A surface that mixes charged and nonpolar side chains poses a chemical problem for any binder, which must exclude water from the nonpolar groups without leaving buried charges unpaired. The helical site examined here, on a MarR family transcriptional regulator from Granulicella, was such a surface.

Target sequence: MPDKPGDKSDTTSAALWVVLARAYRSMQTFVEHSIAALGIGLSDFMILEALLHKGPMTMSALCNAVLITNASMTSAIDRLEEKHYVERTASKEDRRIRLAQLTPEGATLIKRLFPRHLKDLDEVMKDIPAAERAELRRGLKTIGLAAQAASRNPK

Starting minibinder, 73 residues: MFSFFFRFYWNMSDDDVAVLSKILSKYLDEDDDDDYAKVYSALIDAYNKFGPKNSKAFLKEFSSSLERIFKSR

Structure prediction before any mutation:
């Protein structure tokens, strides 16, 4: 007959942090694979989604939104332009400002691909009922905000 | 990621998240790519209209739009 520790050891702060970190890494890998299965690289997908949501953007704004370097962004935009999904244009307010924007073809592509990614996310989380997802969101938000506040006010 | 969804979802109240979850489960119960595309399009349109500033108006518009789309087939 196996001895089991009490259930309270599974709820300690350190154990919870380890569980969160492992879940995050597994989800990150899953997201990369889900997007790759759509036939598009992760950076390209994120650029198209950002442009769909926010409209035309400078290269600097895109770099901040997608968290990649200027050199990597230039390479990605060149690649997307070659595929006719993105185009460069000048701002109407200041023609010296260069913007990237979706073409009609790029908008059609991301509107088709993103729902399939959403379906993959739904499938991976299918065994978590809506009420449990809501509780999980609340707990994760509480932890995240507390950690953020503690990081901002070091003494 | 997905700057649209993360920022909006992060800031919603628990009650509004519950409403969003109910709407999504009603229209995405079947494994149908066309249903996902229709729901996502309605989601984007409602977000563009009301955005993160008014989650209740967003949810009302999203629900109404889906009723029209799925009844007008």
């Amino acid at each position: 007959m196996p001895d089991k520790p009490g259930d309270k050891s599974d709820t300690t702060s350190a154990a919870l942090w380890v569980v969160l970190a492992r879940a995050y890494r597994s989800m990150q890998t899953f997201v990369e694979h889900s997007i790759a299965a759509l036939g598009i690289g992760l950076s390209d997908f994120m650029i198209l989604e950002a442009l769909l949501h926010k409209g035309p953007m400078t290269m600097s704004a895109l770099c901040n939104a997608v968290l990649i370097t200027n050199a990597s962004m230039t390479s990605a935009i060149d690649r997307l332009e070659e595929k006719h999904y993105v185009e460069r244009t000048a701002s109407k307010e200041d023609r010296r400002i260069r913007l990237a924007q979706l073409t009609p073809e790029g908008a059609t592509l991301i509107k088709r691909l993103f729902p399939r990614h959403l379906k993959d996310l739904d499938e991976v989380m299918k065994d978590i009922p809506a009420a449990e997802r809501a509780e999980l969101r609340r707990g994760l938000k509480t932890i995240g905000l507390a950690a953020q506040a503690a990081s901002r006010n070091p003494k | 990621m997905f700057s649209f969804f993360f920022r909006f979802y992060w800031n919603m109240s628990d009650d509004d998240v519950a409403v969003l979850s109910k709407i999504l489960s009603k229209y995405l119960d079947e494994d149908d790519d066309d249903d996902y595309a229709k729901v996502y399009s309605a989601l984007i349109d409602a977000y563009n209209k009301f955005g993160p500033k008014n989650s209740k108006a967003f949810l009302k518009e999203f629900s109404s739009s889906l009723e029209r789309i799925f009844k007008s087939r």

All structures and binding effects were computed rather than measured and, however plausible, remain predictions. In each round, a script mutated the best design so far, termed the parent. Residues belong to the binder unless assigned to the target.

## Round 1: position 2

When it came to p.Phe2Tyr, predicted binding improved, and the variant became the parent. Phe2, in the N-terminal loop, had made no steady contact, whereas Tyr2 lay against target Phe114, His117 and Leu121 and hydrogen-bonded to that histidine. The added hydroxyl probably anchored the ring on this patch.

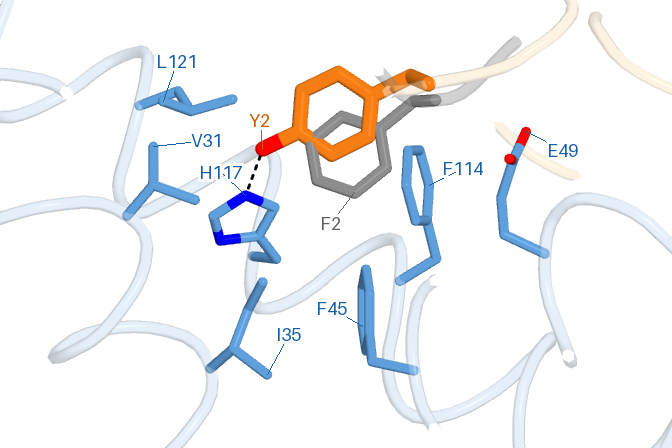
The p.Phe2Tyr site, with the old side chain in gray, the new in orange, and target residues including Phe114, His117 and Leu121 in blue. Throughout, dashed lines are the polar contacts of just the one model drawn; the discussion ignores those that don't recur across predictions.

## Round 2: helices 2 and 3

According to the model, p.Ala18Asp + p.Ser21Asp + p.Asp33Ile + p.Ala37Glu likely enhanced binding, and all four were carried forward. At previously little-used positions, Asp18 formed salt bridges with target Arg137 and Arg138, and Asp21 with target Arg137. Ile33 exchanged a salt bridge to target Lys119 for packing against target Pro115, Arg116 and Lys119, while Glu37 added a bridge to target Arg116. Pairing acids with arginines plausibly outweighed the loss of some other polar contacts, though no mutation was isolated.

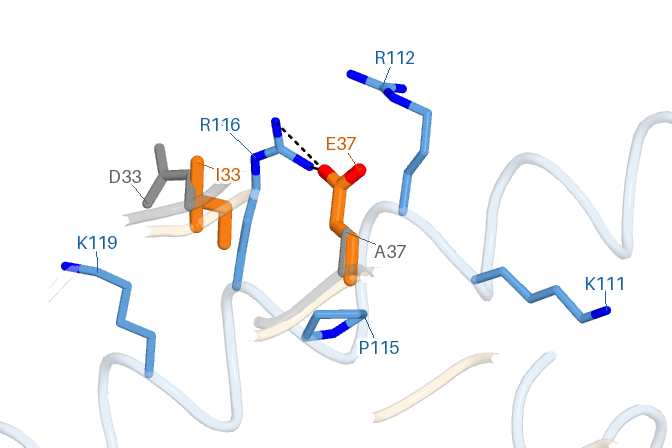
The p.Asp33Ile + p.Ala37Glu sites with target Pro115, Arg116 and Lys119.

## Round 3: position 37

Consider p.Glu37Tyr, which tended to worsen computed binding and was discarded. The glutamate had rested on target Pro115 and paired with target Arg116; the tyrosine only grazed target Lys111. A bulky, neutral ring apparently could not replace a carboxylate beside this arginine.

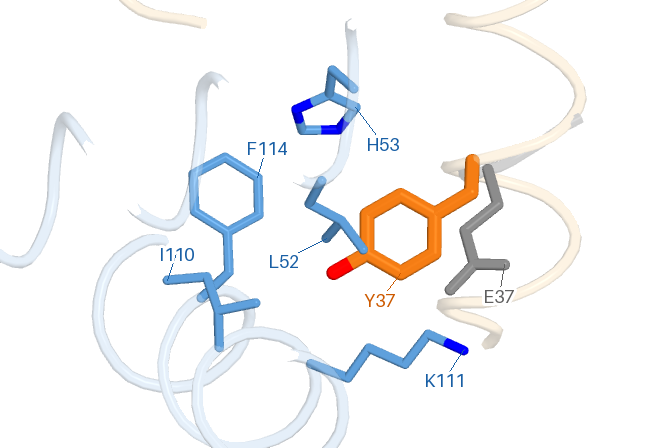
The p.Glu37Tyr site with target Lys111 and Phe114, the old binder superimposed on the new pose.

## Round 4: positions 9 and 17

The p.Tyr9Asp + p.Val17Ile variant was predicted to bind far worse, so the parent stood. Tyr9 in helix 1 had contacted target Arg137 and made a backbone hydrogen bond with target Lys141; Asp9 did neither, and neighbouring Trp10 lost its own bond to that lysine. Since Ile17 preserved the valine's contact with target Arg137, position 9 was the likelier cause.

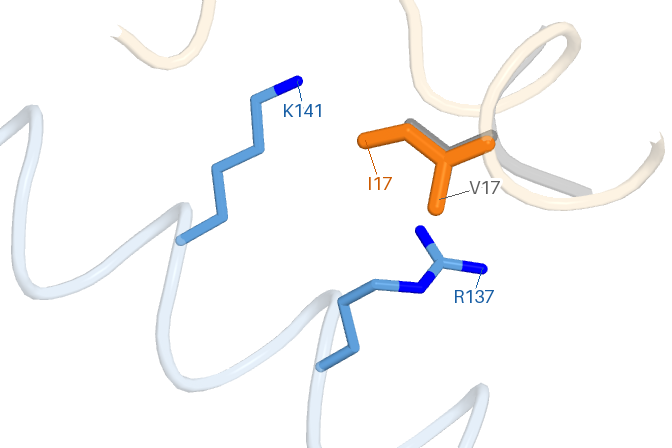
The p.Val17Ile site with target Arg137 and Lys141.

## Round 5: positions 17 and 47

With p.Val17Leu + p.Tyr47Ser, modelled binding improved, giving a new parent. Leu17 still lay against target Arg137, and Ser47 gave up only a marginal contact with target His53. Elsewhere, Asp14 gained a backbone hydrogen bond to target Arg137, and Arg7 no longer sat near the like charge of target Lys54. Contacts at the mutated positions did not themselves explain the gain.

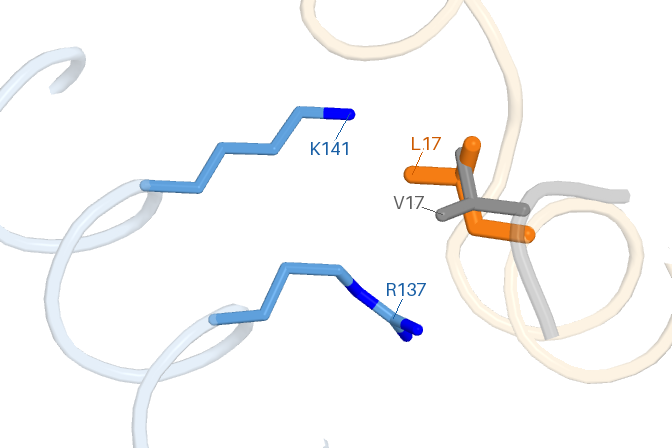
The p.Val17Leu site with target Arg137 and Lys141.

## Round 6: positions 18 and 57

The model indicated that p.Asp18Gln + p.Ala57Lys likely diminished binding greatly, and the pair was dropped. Gln18 merely brushed target Arg137, whereas the aspartate had bridged target Arg137 and Arg138. Position 57 in helix 4 had no steady contact before or after, which pointed to the lost negative charge as the main cost.

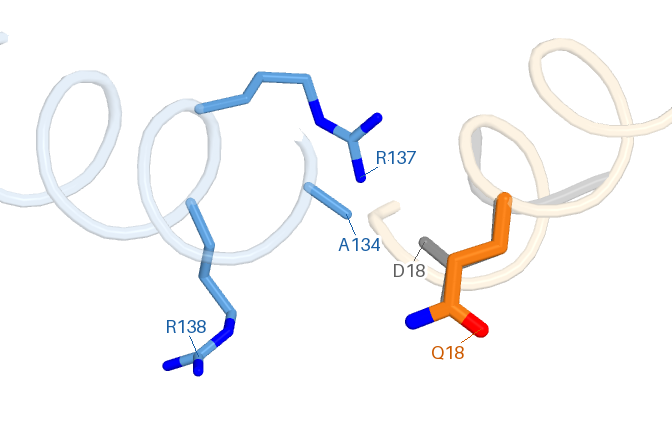
The p.Asp18Gln site with target Ala134, Arg137 and Arg138.

## Round 7: positions 17, 21 and 36

Next came p.Leu17Pro + p.Asp21Glu + p.Tyr36His, which sharply worsened predicted binding and was not kept. Pro17 and Glu21 scarcely reached target Arg137, forfeiting packing and a salt bridge, respectively. Tyr36 had covered target Pro115, Leu118 and Lys119 and hydrogen-bonded to target Asp122; His36 only skimmed the proline. Distortion of helix 2 by Pro17, a longer acid and a smaller ring could each have contributed.

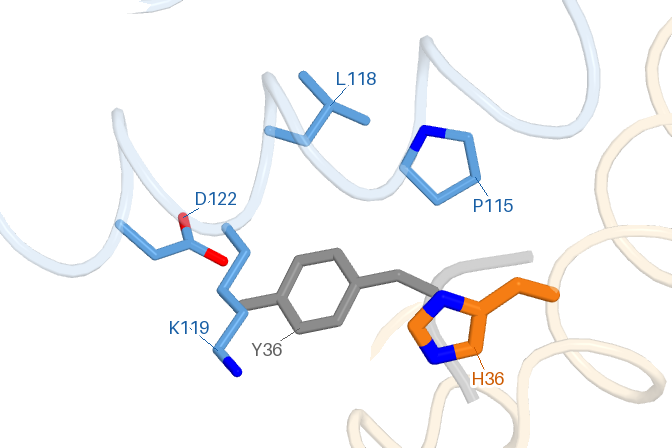
The p.Tyr36His site with target Pro115, Leu118, Lys119 and Asp122.

## Round 8: positions 5, 7 and 30

As for the p.Phe5Leu + p.Arg7Asp + p.Glu30Lys variant, it was expected to bind better and became the parent. Neither Arg7 nor Glu30 had held a steady contact, but Asp7 in helix 1 formed a salt bridge with target Lys54, and the loop residue Lys30 another with target Asp122. These charge reversals plausibly drove the gain, although Lys30 also approached target Arg133. Leu5 kept contact with target Phe114 but not target Leu118.

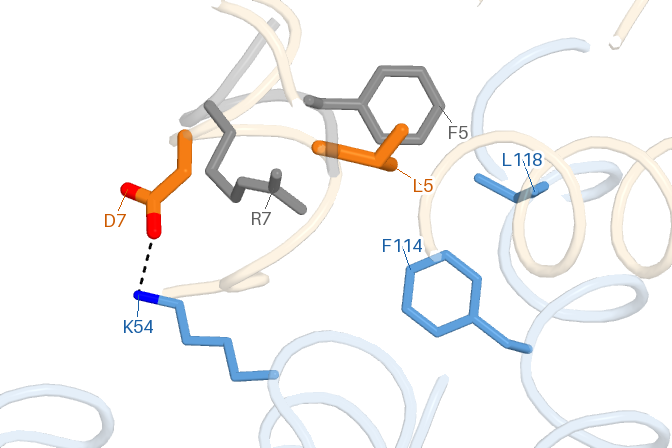
The p.Phe5Leu + p.Arg7Asp sites with target Lys54, Phe114 and Leu118.

## Round 9: the N-terminus and helix 3

In the case of p.Met1Trp + p.Ser3Trp + p.Tyr40Glu + p.Ile44Glu, computed binding became far worse, and the parent was retained. The binder shifted, with both tryptophans finding new contacts. Tyr40 and Ile44 had both lain against target Leu52, the tyrosine also covering target Lys111, Phe114 and Pro115. The glutamates abandoned this packing, and Glu40, though hydrogen-bonded to target His53, approached the like charge of target Glu49. Acids probably suited this largely nonpolar patch poorly, but the tryptophans' bulk may also have mattered.

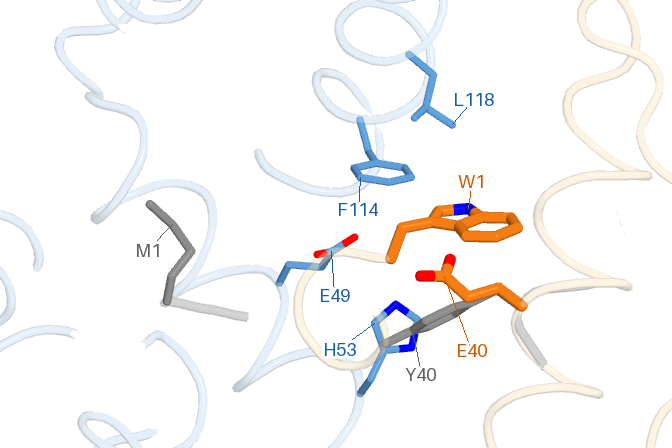
The p.Met1Trp + p.Tyr40Glu sites with target Glu49, His53 and Phe114, the old binder superimposed on the new pose.

## Round 10: positions 44 and 47

By the model's account, p.Ile44Leu + p.Ser47Ala likely had little effect on binding, and neither was adopted. Leu44 met target Leu52 as isoleucine had, while Ala47 lost only a glancing contact with target His53. Both exchanges appeared chemically conservative.

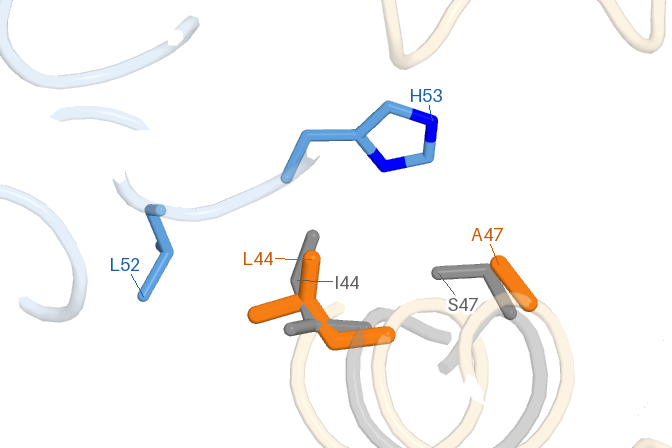
The p.Ile44Leu + p.Ser47Ala sites with target Leu52 and His53.

## Round 11: positions 15, 29 and 55

Consider p.Asp15Glu + p.Asp29Asn + p.Ser55Ile, which tended to leave predicted binding alone and did not replace the parent. These positions, in helix 2, a loop and helix 4, lacked steady target contacts in either design. Some N-terminal contacts rearranged, apparently without net effect.

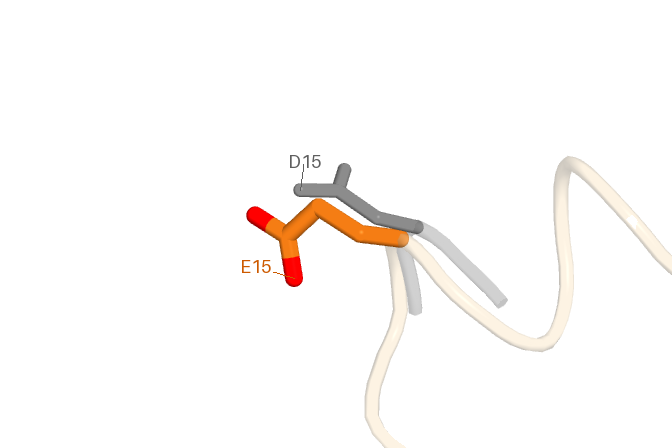
The p.Asp15Glu site, with no target residue near enough to be drawn.

## Round 12: positions 10 and 18

The p.Trp10Leu + p.Asp18Tyr variant bound far worse in the model and was set aside. Trp10 had spanned target Lys141, Gly144 and Leu145, whereas the smaller leucine reached only the lysine and lost the backbone hydrogen bond to it. Tyr18 surrendered the salt bridges to target Arg137 and Arg138. Reduced nonpolar coverage and lost charge pairing probably both counted, but could not be separated.

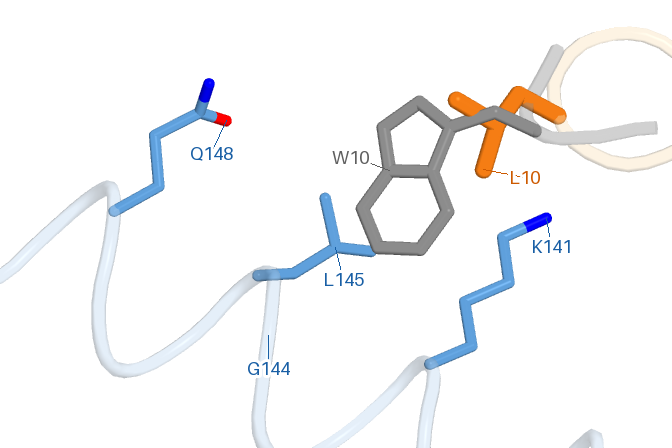
The p.Trp10Leu site with target Lys141, Gly144 and Leu145.

## Round 13: positions 5, 36 and 44

When it came to p.Leu5Lys + p.Tyr36Leu + p.Ile44Phe, predicted binding fell steeply, and the parent remained. Lys5 lost the leucine's contact with target Phe114. Leu36 retained only target Lys119 and had no hydroxyl to offer target Asp122. Phe44 reached target Leu52 and Phe114, but Tyr40 lost contact with that leucine, perhaps through crowding. Any of the three mutations could have contributed.

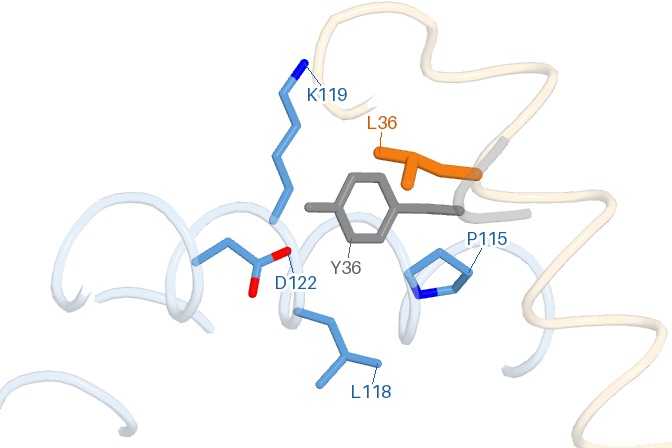
The p.Tyr36Leu site with target Pro115, Leu118, Lys119 and Asp122.

## Round 14: positions 2, 3 and 40

According to the model, p.Tyr2Met + p.Ser3Ala + p.Tyr40Arg likely diminished binding severely, and the set was rejected. In a shifted pose, Met2 still touched target Phe114 but lacked the hydrogen bond to target His117, and Ala3 kept only the backbone bond to target Glu49. Arg40 retained target Leu52 but placed a positive charge near target Lys111. Lost hydroxyls, reduced aromatic packing and repulsion were all plausible causes.

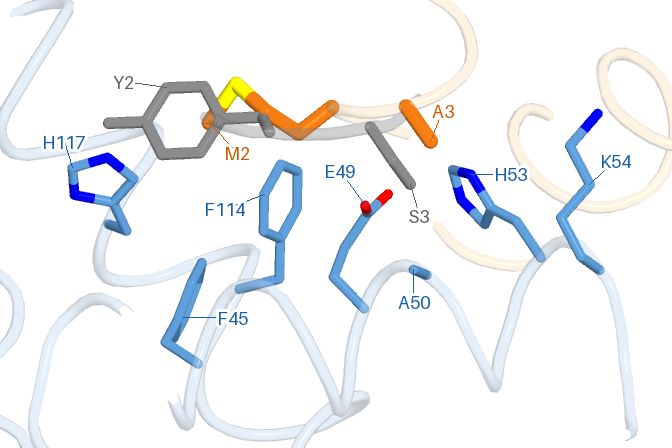
The p.Tyr2Met + p.Ser3Ala sites with target Glu49, Phe114 and His117.

## Round 15: position 44

Take p.Ile44Leu alone, which left computed binding about the same and was not carried forward. Leucine preserved the contact with target Leu52 and added target His53 and Lys111, while Tyr40 lost contact with that lysine. The isomers seemed to redistribute packing without improving it.

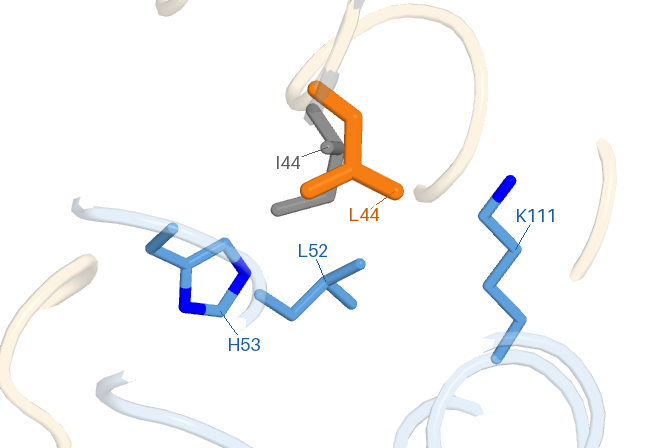
The p.Ile44Leu site with target Leu52, His53 and Lys111.

## Round 16: positions 37 and 40

For the p.Glu37Leu + p.Tyr40Phe variant, the prediction was weaker binding, so the parent stood. Leu37 touched target Lys111 instead of target Pro115 and could not form the salt bridge to target Arg116. Phe40 held none of the tyrosine's contacts steadily. Because replacing Glu37 alone had already been unfavorable, the decline could not be assigned to the missing hydroxyl.

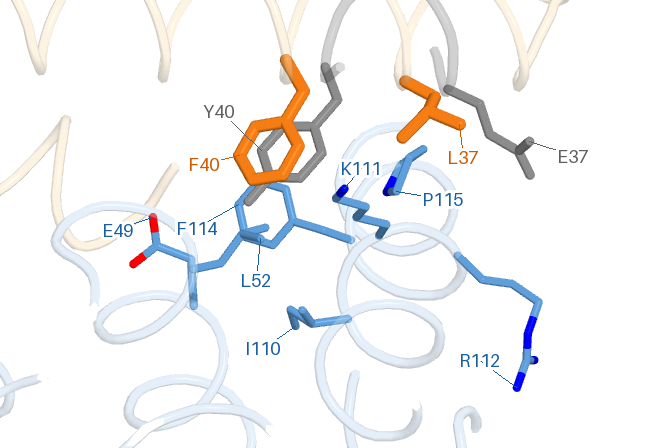
The p.Glu37Leu + p.Tyr40Phe sites with target Leu52, Lys111, Phe114 and Pro115.

## The resulting design and the preferences of the site

The best design overall arose in round 8. It was predicted to bind far better than the start, with a confidently modelled interface, and carried p.Phe2Tyr + p.Phe5Leu + p.Arg7Asp + p.Val17Leu + p.Ala18Asp + p.Ser21Asp + p.Glu30Lys + p.Asp33Ile + p.Ala37Glu + p.Tyr47Ser.

Final sequence: MYSFLFDFYWNMSDDDLDVLDKILSKYLDKDDIDDYEKVYSALIDASNKFGPKNSKAFLKEFSSSLERIFKSR

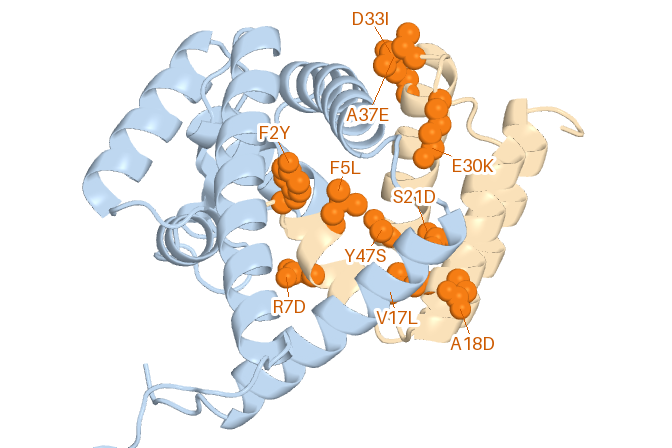
The final complex, with the target in pale blue, the binder in pale orange, and side chains differing from the start as orange spheres.

The predictions favored aromatic anchors surrounded by complementary charges. The anchors were Tyr2 at target His117, Trp10 at target Leu145, Tyr36 at target Leu118 and Asp122, and Tyr40 at target Leu52 and Phe114. Acids at positions 14, 18 and 21 served the target's Arg137 and Arg138 patch, while Glu37, Asp7 and Lys30 paired with target Arg116, Lys54 and Asp122, respectively. Of these, only Tyr2 and Glu37 were supported by single mutations. Aliphatic residues suited positions 5, 17, 33 and 44, the last accepting isoleucine or leucine. The predictions disfavored variants that removed the acid at 18 or 37, introduced proline at 17 or aspartate at 9, or replaced the anchors with smaller or charged side chains.